# Reshaping a nanobody against a DUF357 protein

The target is a DUF357 domain-containing protein from a Thermoprotei archaeon.

Target sequence: MRPWGTDEERLSRYFNYVEKTIRNIVIKASNDLKAKIEKIIDNARRYYEDAKHYMNLRDYSTSYVCIAYCEGLLDALKLLNLVEVIEE

Starting nanobody, numbered sequentially along the chain: QVQLQESGGGLVQAGGSLRLSCAASGSTVSKYDMDWDRQAPGKQRELVATIFTNGNTFYADSVKGRFTISRDNAKNTVYLQMNSLKPEDTAVYYCNAEKMLGLPESIDYWGQGTQVTVSS

All structures and binding outcomes here are computed predictions, not experimental measurements.

## 1. Position 102

The first variant puts proline in place of the nanobody's Gly102, a CDR3 residue that grazes the target's Tyr17 and Glu71. This is predicted to diminish binding greatly. No reliable pose emerges, perhaps because proline's ring forbids a backbone shape that glycine allows. The starting design remains the incumbent, the best so far.

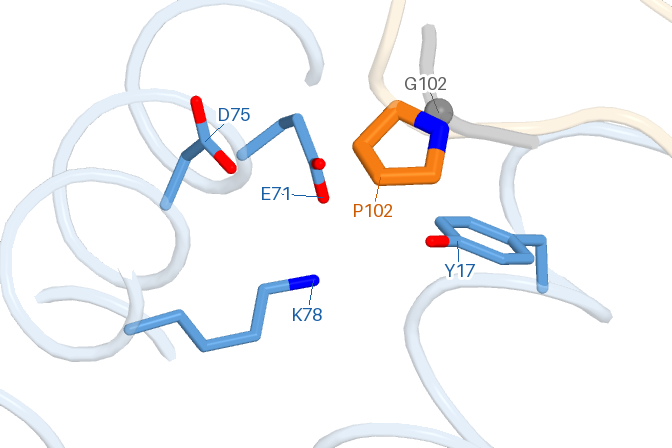
Proline (orange) in place of Gly102 (gray), overlaid on the earlier pose, with target residues Tyr17, Glu71, Asp75 and Lys78 (blue). Only one of the repeated predictions is pictured each time, with dashes for its possible hydrogen bonds; the text goes by what most predictions agree on, which may be fewer bonds.

## 2. Position 106

Proline goes in place of Ser106, also in CDR3, which brushes the target's Met1. The variant is far inferior by the score and cannot be placed confidently. So faint a contact explains little; proline may instead distort the loop.

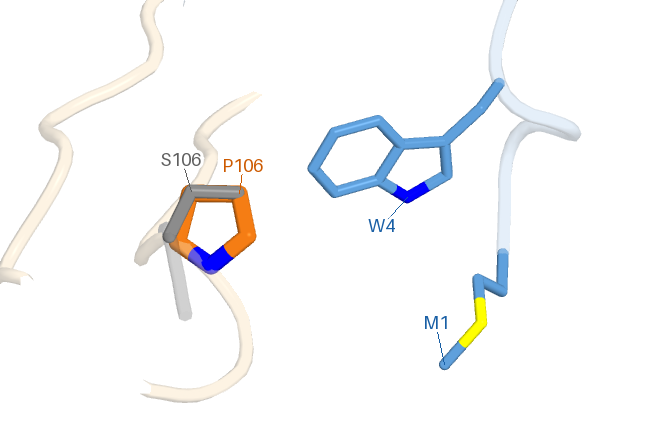
Proline in place of Ser106, with target Met1 and Trp4.

## 3. Positions 54 and 101

This variant has serine in place of Asn54 and tyrosine in place of Leu101. Asn54, in CDR2, hydrogen-bonds to the target's Asn16 and Glu19, while Leu101, in CDR3, skims its Tyr17. The pair is expected to hurt badly, and the pose becomes uncertain. Serine may be too short or tyrosine too bulky, but their effects cannot be separated.

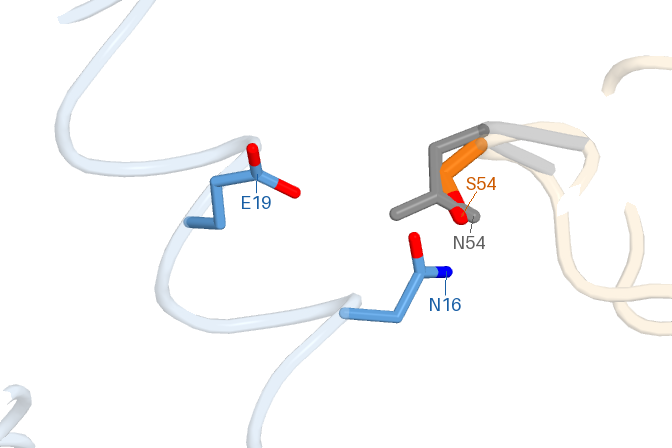
Serine in place of Asn54, overlaid on the earlier pose, with target Asn16 and Glu19.

## 4. Position 103

Next comes alanine in place of Leu103, which rests against the target's Tyr14, Tyr17 and Glu71. By the model, this variant is much less likely to bind, and it finds no dependable pose. A lone methyl group probably cannot cover the aromatic patch that leucine occupies.

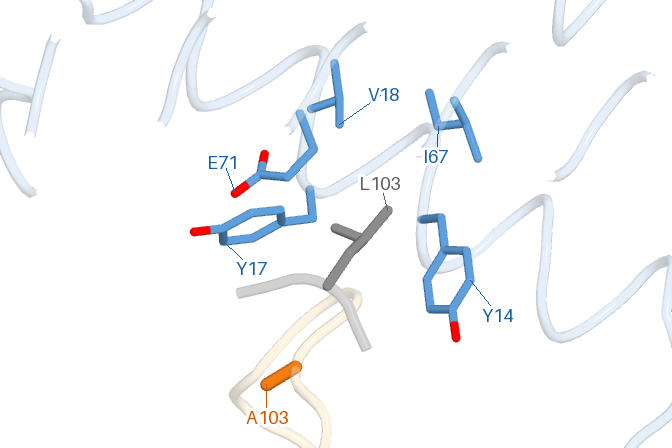
Alanine in place of Leu103, overlaid on the earlier pose, with target Tyr14, Tyr17, Val18, Ile67 and Glu71.

## 5. Position 58

Proline is tried in place of Phe58, a CDR2 residue lying against the target's Glu8 and Glu9. The replacement is predicted to diminish binding sharply, with no convincing complex. Losing a broad ring and disturbing the backbone could both contribute.

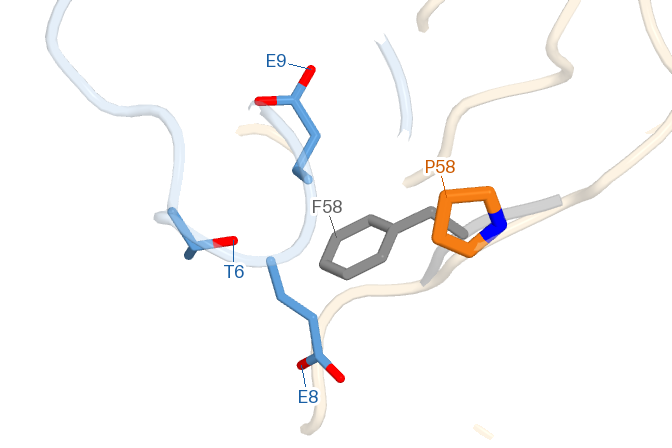
Proline in place of Phe58, overlaid on the earlier pose, with target Thr6, Glu8 and Glu9.

## 6. Position 52

Here glutamate stands in place of Phe52, whose ring covers the target's Ser12, Arg13 and Asn16. By the score it is far inferior, and its pose is unresolved. Despite the nearby arginine, this spot seems to prefer nonpolar packing to a charge that is costly to bury.

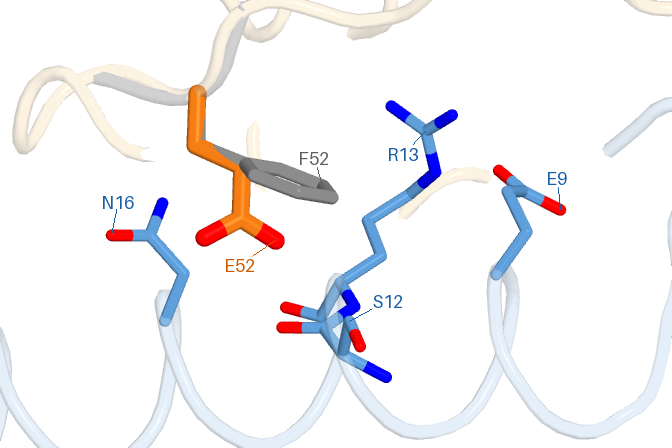
Glutamate in place of Phe52, overlaid on the earlier pose, with target Glu9, Ser12, Arg13 and Asn16.

## 7. Position 104

Phenylalanine goes in place of Pro104, a CDR3 residue in slight contact with the target's Met1 and Tyr14. This is predicted to boost binding, and the variant becomes the incumbent.

The new ring touches those residues just as lightly. Elsewhere, the nanobody's Leu103 gains a backbone hydrogen bond with the target's Tyr14 and its Thr50 bonds to Arg13, though its Glu98 loses a salt bridge to Arg2. The benefit may come from letting the loop settle differently.

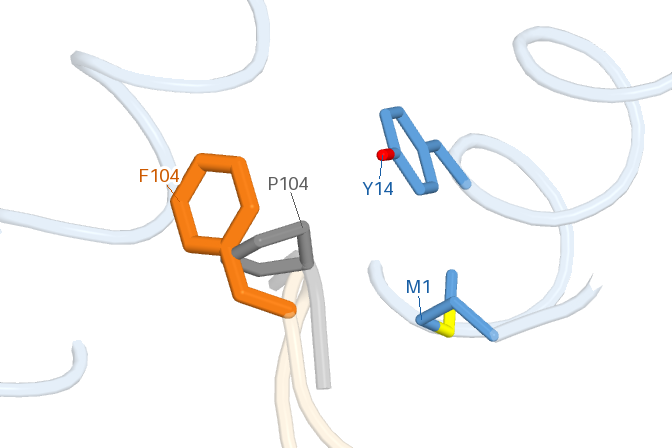
Phenylalanine in place of Pro104, with target Met1 and Tyr14.

## 8. Position 50

The next replacement is aspartate in place of Thr50, the CDR2 residue now hydrogen-bonded to the target's Arg13. The variant is far superior by the score and takes over as incumbent.

Asp50 forms a salt bridge with the target's Arg2 and presses against Glu9, despite their shared charge. The nanobody's Asp35 and Asp37 lose bridges to Arg13 and Arg2, respectively. Attraction to these arginines plausibly outweighs the repulsion from Glu9.

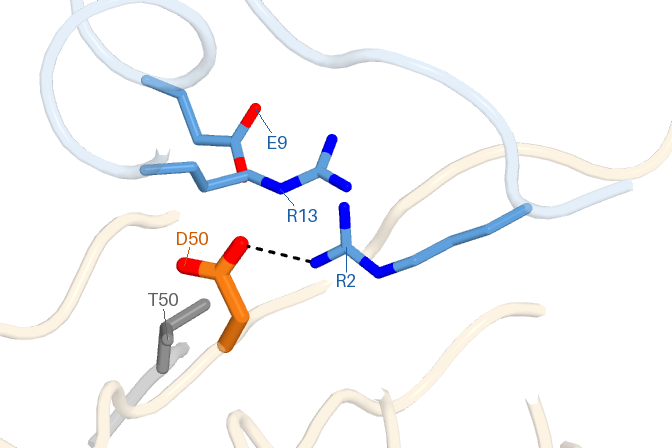
Aspartate in place of Thr50, with target Arg2, Glu9 and Arg13.

## 9. Positions 52 and 108

This variant carries leucine in place of Phe52 and asparagine in place of Asp108. Phe52 now lies against the target's Glu9, Ser12 and Arg13; Asp108, in CDR3, grazes its Arg2. Together they are expected to help, and both enter the incumbent.

Leu52 still covers Ser12 and Arg13, and Asn108 stays peripheral. The nanobody's Asp35 switches from Arg2 to Arg13, Asp50 releases Arg2, and the Gly102 backbone bonds to the target's Tyr17. Unlike glutamate, leucine keeps position 52 nonpolar, but neither replacement can be credited alone.

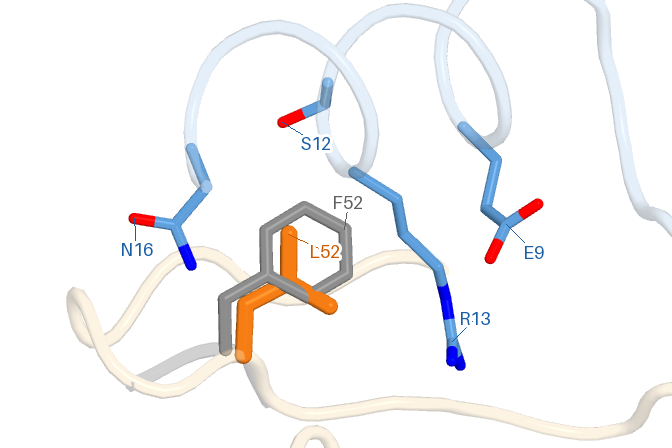
Leucine in place of Phe52, with target Glu9, Ser12, Arg13 and Asn16.

## 10. Position 98

Tryptophan is put in place of Glu98, a CDR3 residue that at this stage forms salt bridges with the target's Arg2 and Arg13. The model finds the variant far less likely to bind. Trp98 merely brushes Arg13, and the nanobody's Gly102 loses its bond to the target's Tyr17. A bulky neutral ring apparently cannot substitute for a charge that engages both arginines.

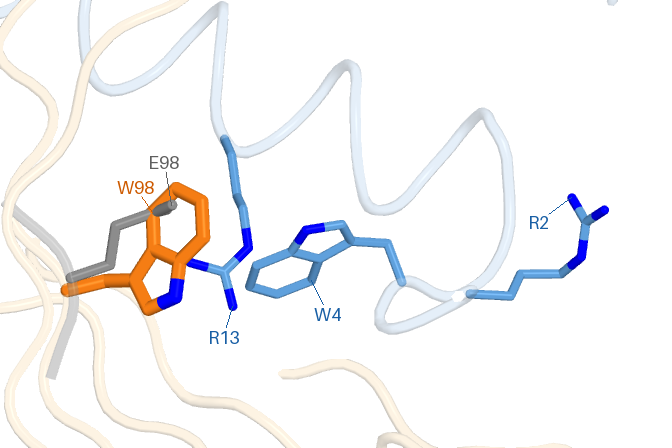
Tryptophan in place of Glu98, with target Arg2, Trp4 and Arg13.

## 11. Position 53

Serine goes in place of Thr53, a CDR2 residue hydrogen-bonded to the target's Asn16 and Lys20. Predicted binding is essentially unchanged, so the incumbent stands. Ser53 keeps both bonds, suggesting that the hydroxyl matters more than threonine's methyl group.

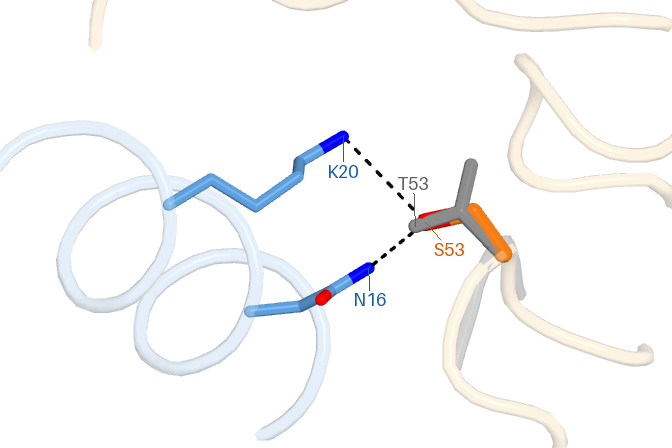
Serine in place of Thr53, with target Asn16 and Lys20.

## 12. Positions 33 and 53

Serine in place of Thr53, the partner of the target's Asn16 and Lys20, is now joined by asparagine in place of Asp33. That CDR1 residue currently only skims the target's Arg13 and Asn16. The variant is about level with the incumbent by the score and is not adopted.

Both new residues keep the old contacts, while the nanobody's Asp35 and Asp50 swap Arg13 for Arg2. The charge at position 33 appears dispensable here.

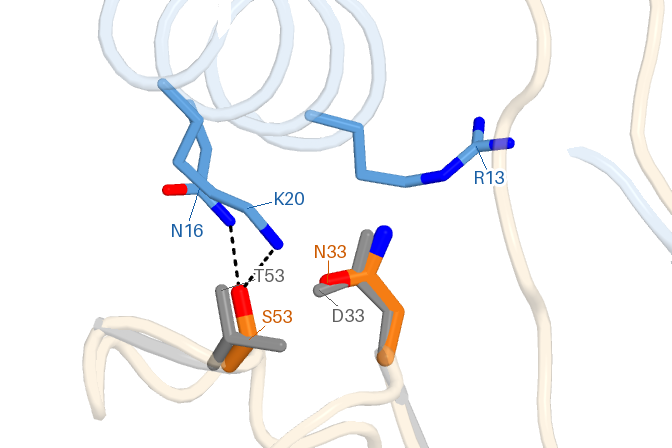
Serine in place of Thr53 and asparagine in place of Asp33, with target Arg13, Asn16 and Lys20.

## 13. Positions 53 and 103

Leucine in place of Thr53 is combined with tyrosine in place of Leu103. Thr53 bonds to the target's Asn16 and Lys20, and Leu103 now nestles among its Tyr14, Ile67, Ala68 and Glu71. The combination is expected to hurt severely.

Leu53 leans on Asn16 but makes no hydrogen bonds. Tyr103 retains Tyr14 and reaches Met1 and Tyr64, leaving Ile67 and Ala68. The missing hydroxyl at 53, an oversized ring at 103, or both could be responsible.

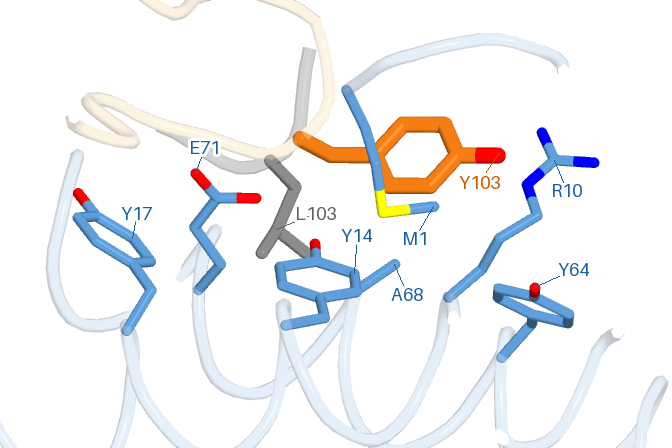
Tyrosine in place of Leu103, with target Met1, Arg10, Tyr14, Tyr17, Tyr64, Ala68 and Glu71.

## 14. Positions 50 and 108

This variant has lysine in place of Asp50, now bridged to the target's Arg13 beside Glu9, and methionine in place of Asn108, which grazes its Arg2. The pair is predicted to diminish binding.

Lys50 brings positive charge close to both arginines, while Met108 makes little contact. Repulsion is a plausible cause, although the lysine is not tested alone.

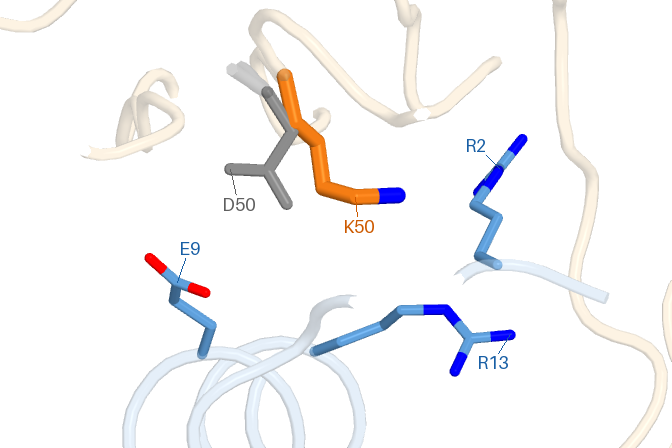
Lysine in place of Asp50, with target Arg2, Glu9 and Arg13.

## 15. Positions 35 and 108

Glycine goes in place of Asp35, the CDR1 residue bridged to the target's Arg13, and arginine in place of Asn108, at the fringe of its Arg2. The result is inferior by the score.

Gly35 makes no lasting contact, and Arg108 sits near both target arginines. Removing an acid and adding a base could each weaken attraction to this positive patch.

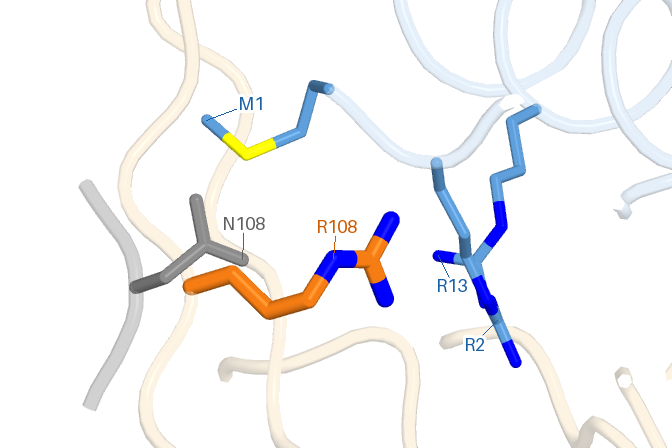
Arginine in place of Asn108, with target Met1, Arg2 and Arg13.

## 16. Position 100

Serine is tried in place of Met100, a CDR3 residue stretched across the target's Arg13, Tyr14 and Tyr17. This variant is less likely to bind, by the model. Ser100 reaches only Tyr17, and the nanobody's Gly102 loses its bond to that tyrosine. A short polar side chain probably leaves this surface underfilled.

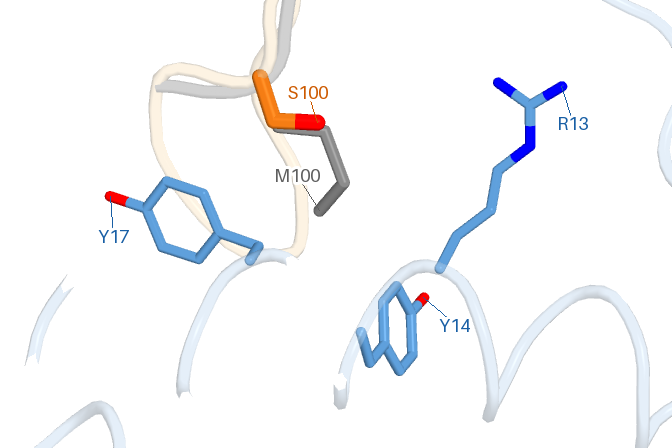
Serine in place of Met100, with target Arg13, Tyr14 and Tyr17.

## The resulting design

The best design is variant 9, carrying Asp50, Leu52, Phe104 and Asn108. It is far superior to the start by the score, with a confidently predicted interface.

Final sequence: QVQLQESGGGLVQAGGSLRLSCAASGSTVSKYDMDWDRQAPGKQRELVADILTNGNTFYADSVKGRFTISRDNAKNTVYLQMNSLKPEDTAVYYCNAEKMLGLFESINYWGQGTQVTVSS

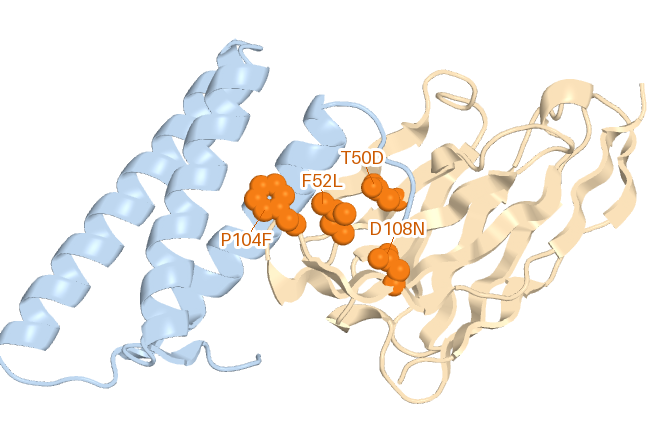
The final complex, with the target pale blue, the nanobody pale orange and the changed side chains as orange spheres.

## What the target wants

The predictions favor acids facing the target's Arg2 and Arg13, supplied by the nanobody's Glu98 and Asp50, probably with support from Asp35. Individual salt bridges shift between variants, so the acidic cluster may matter more than any exact pairing.

They also favor substantial nonpolar side chains: Met100 and Leu103 around the target's Tyr14, Leu52 over its Ser12 and Arg13, and Phe58 along its Glu8 and Glu9. The target's Asn16 and Lys20 suit a small hydroxyl residue at nanobody position 53, with Asn54 alongside. In CDR3, glycine at 102 and phenylalanine at 104 are each preferred to proline.

The predictions argue against proline at 58 and 106, glutamate at 52, tryptophan at 98 and small side chains at 100 or 103. Positive charge near the target's arginines also looks unfavorable, though that evidence comes only from paired replacements.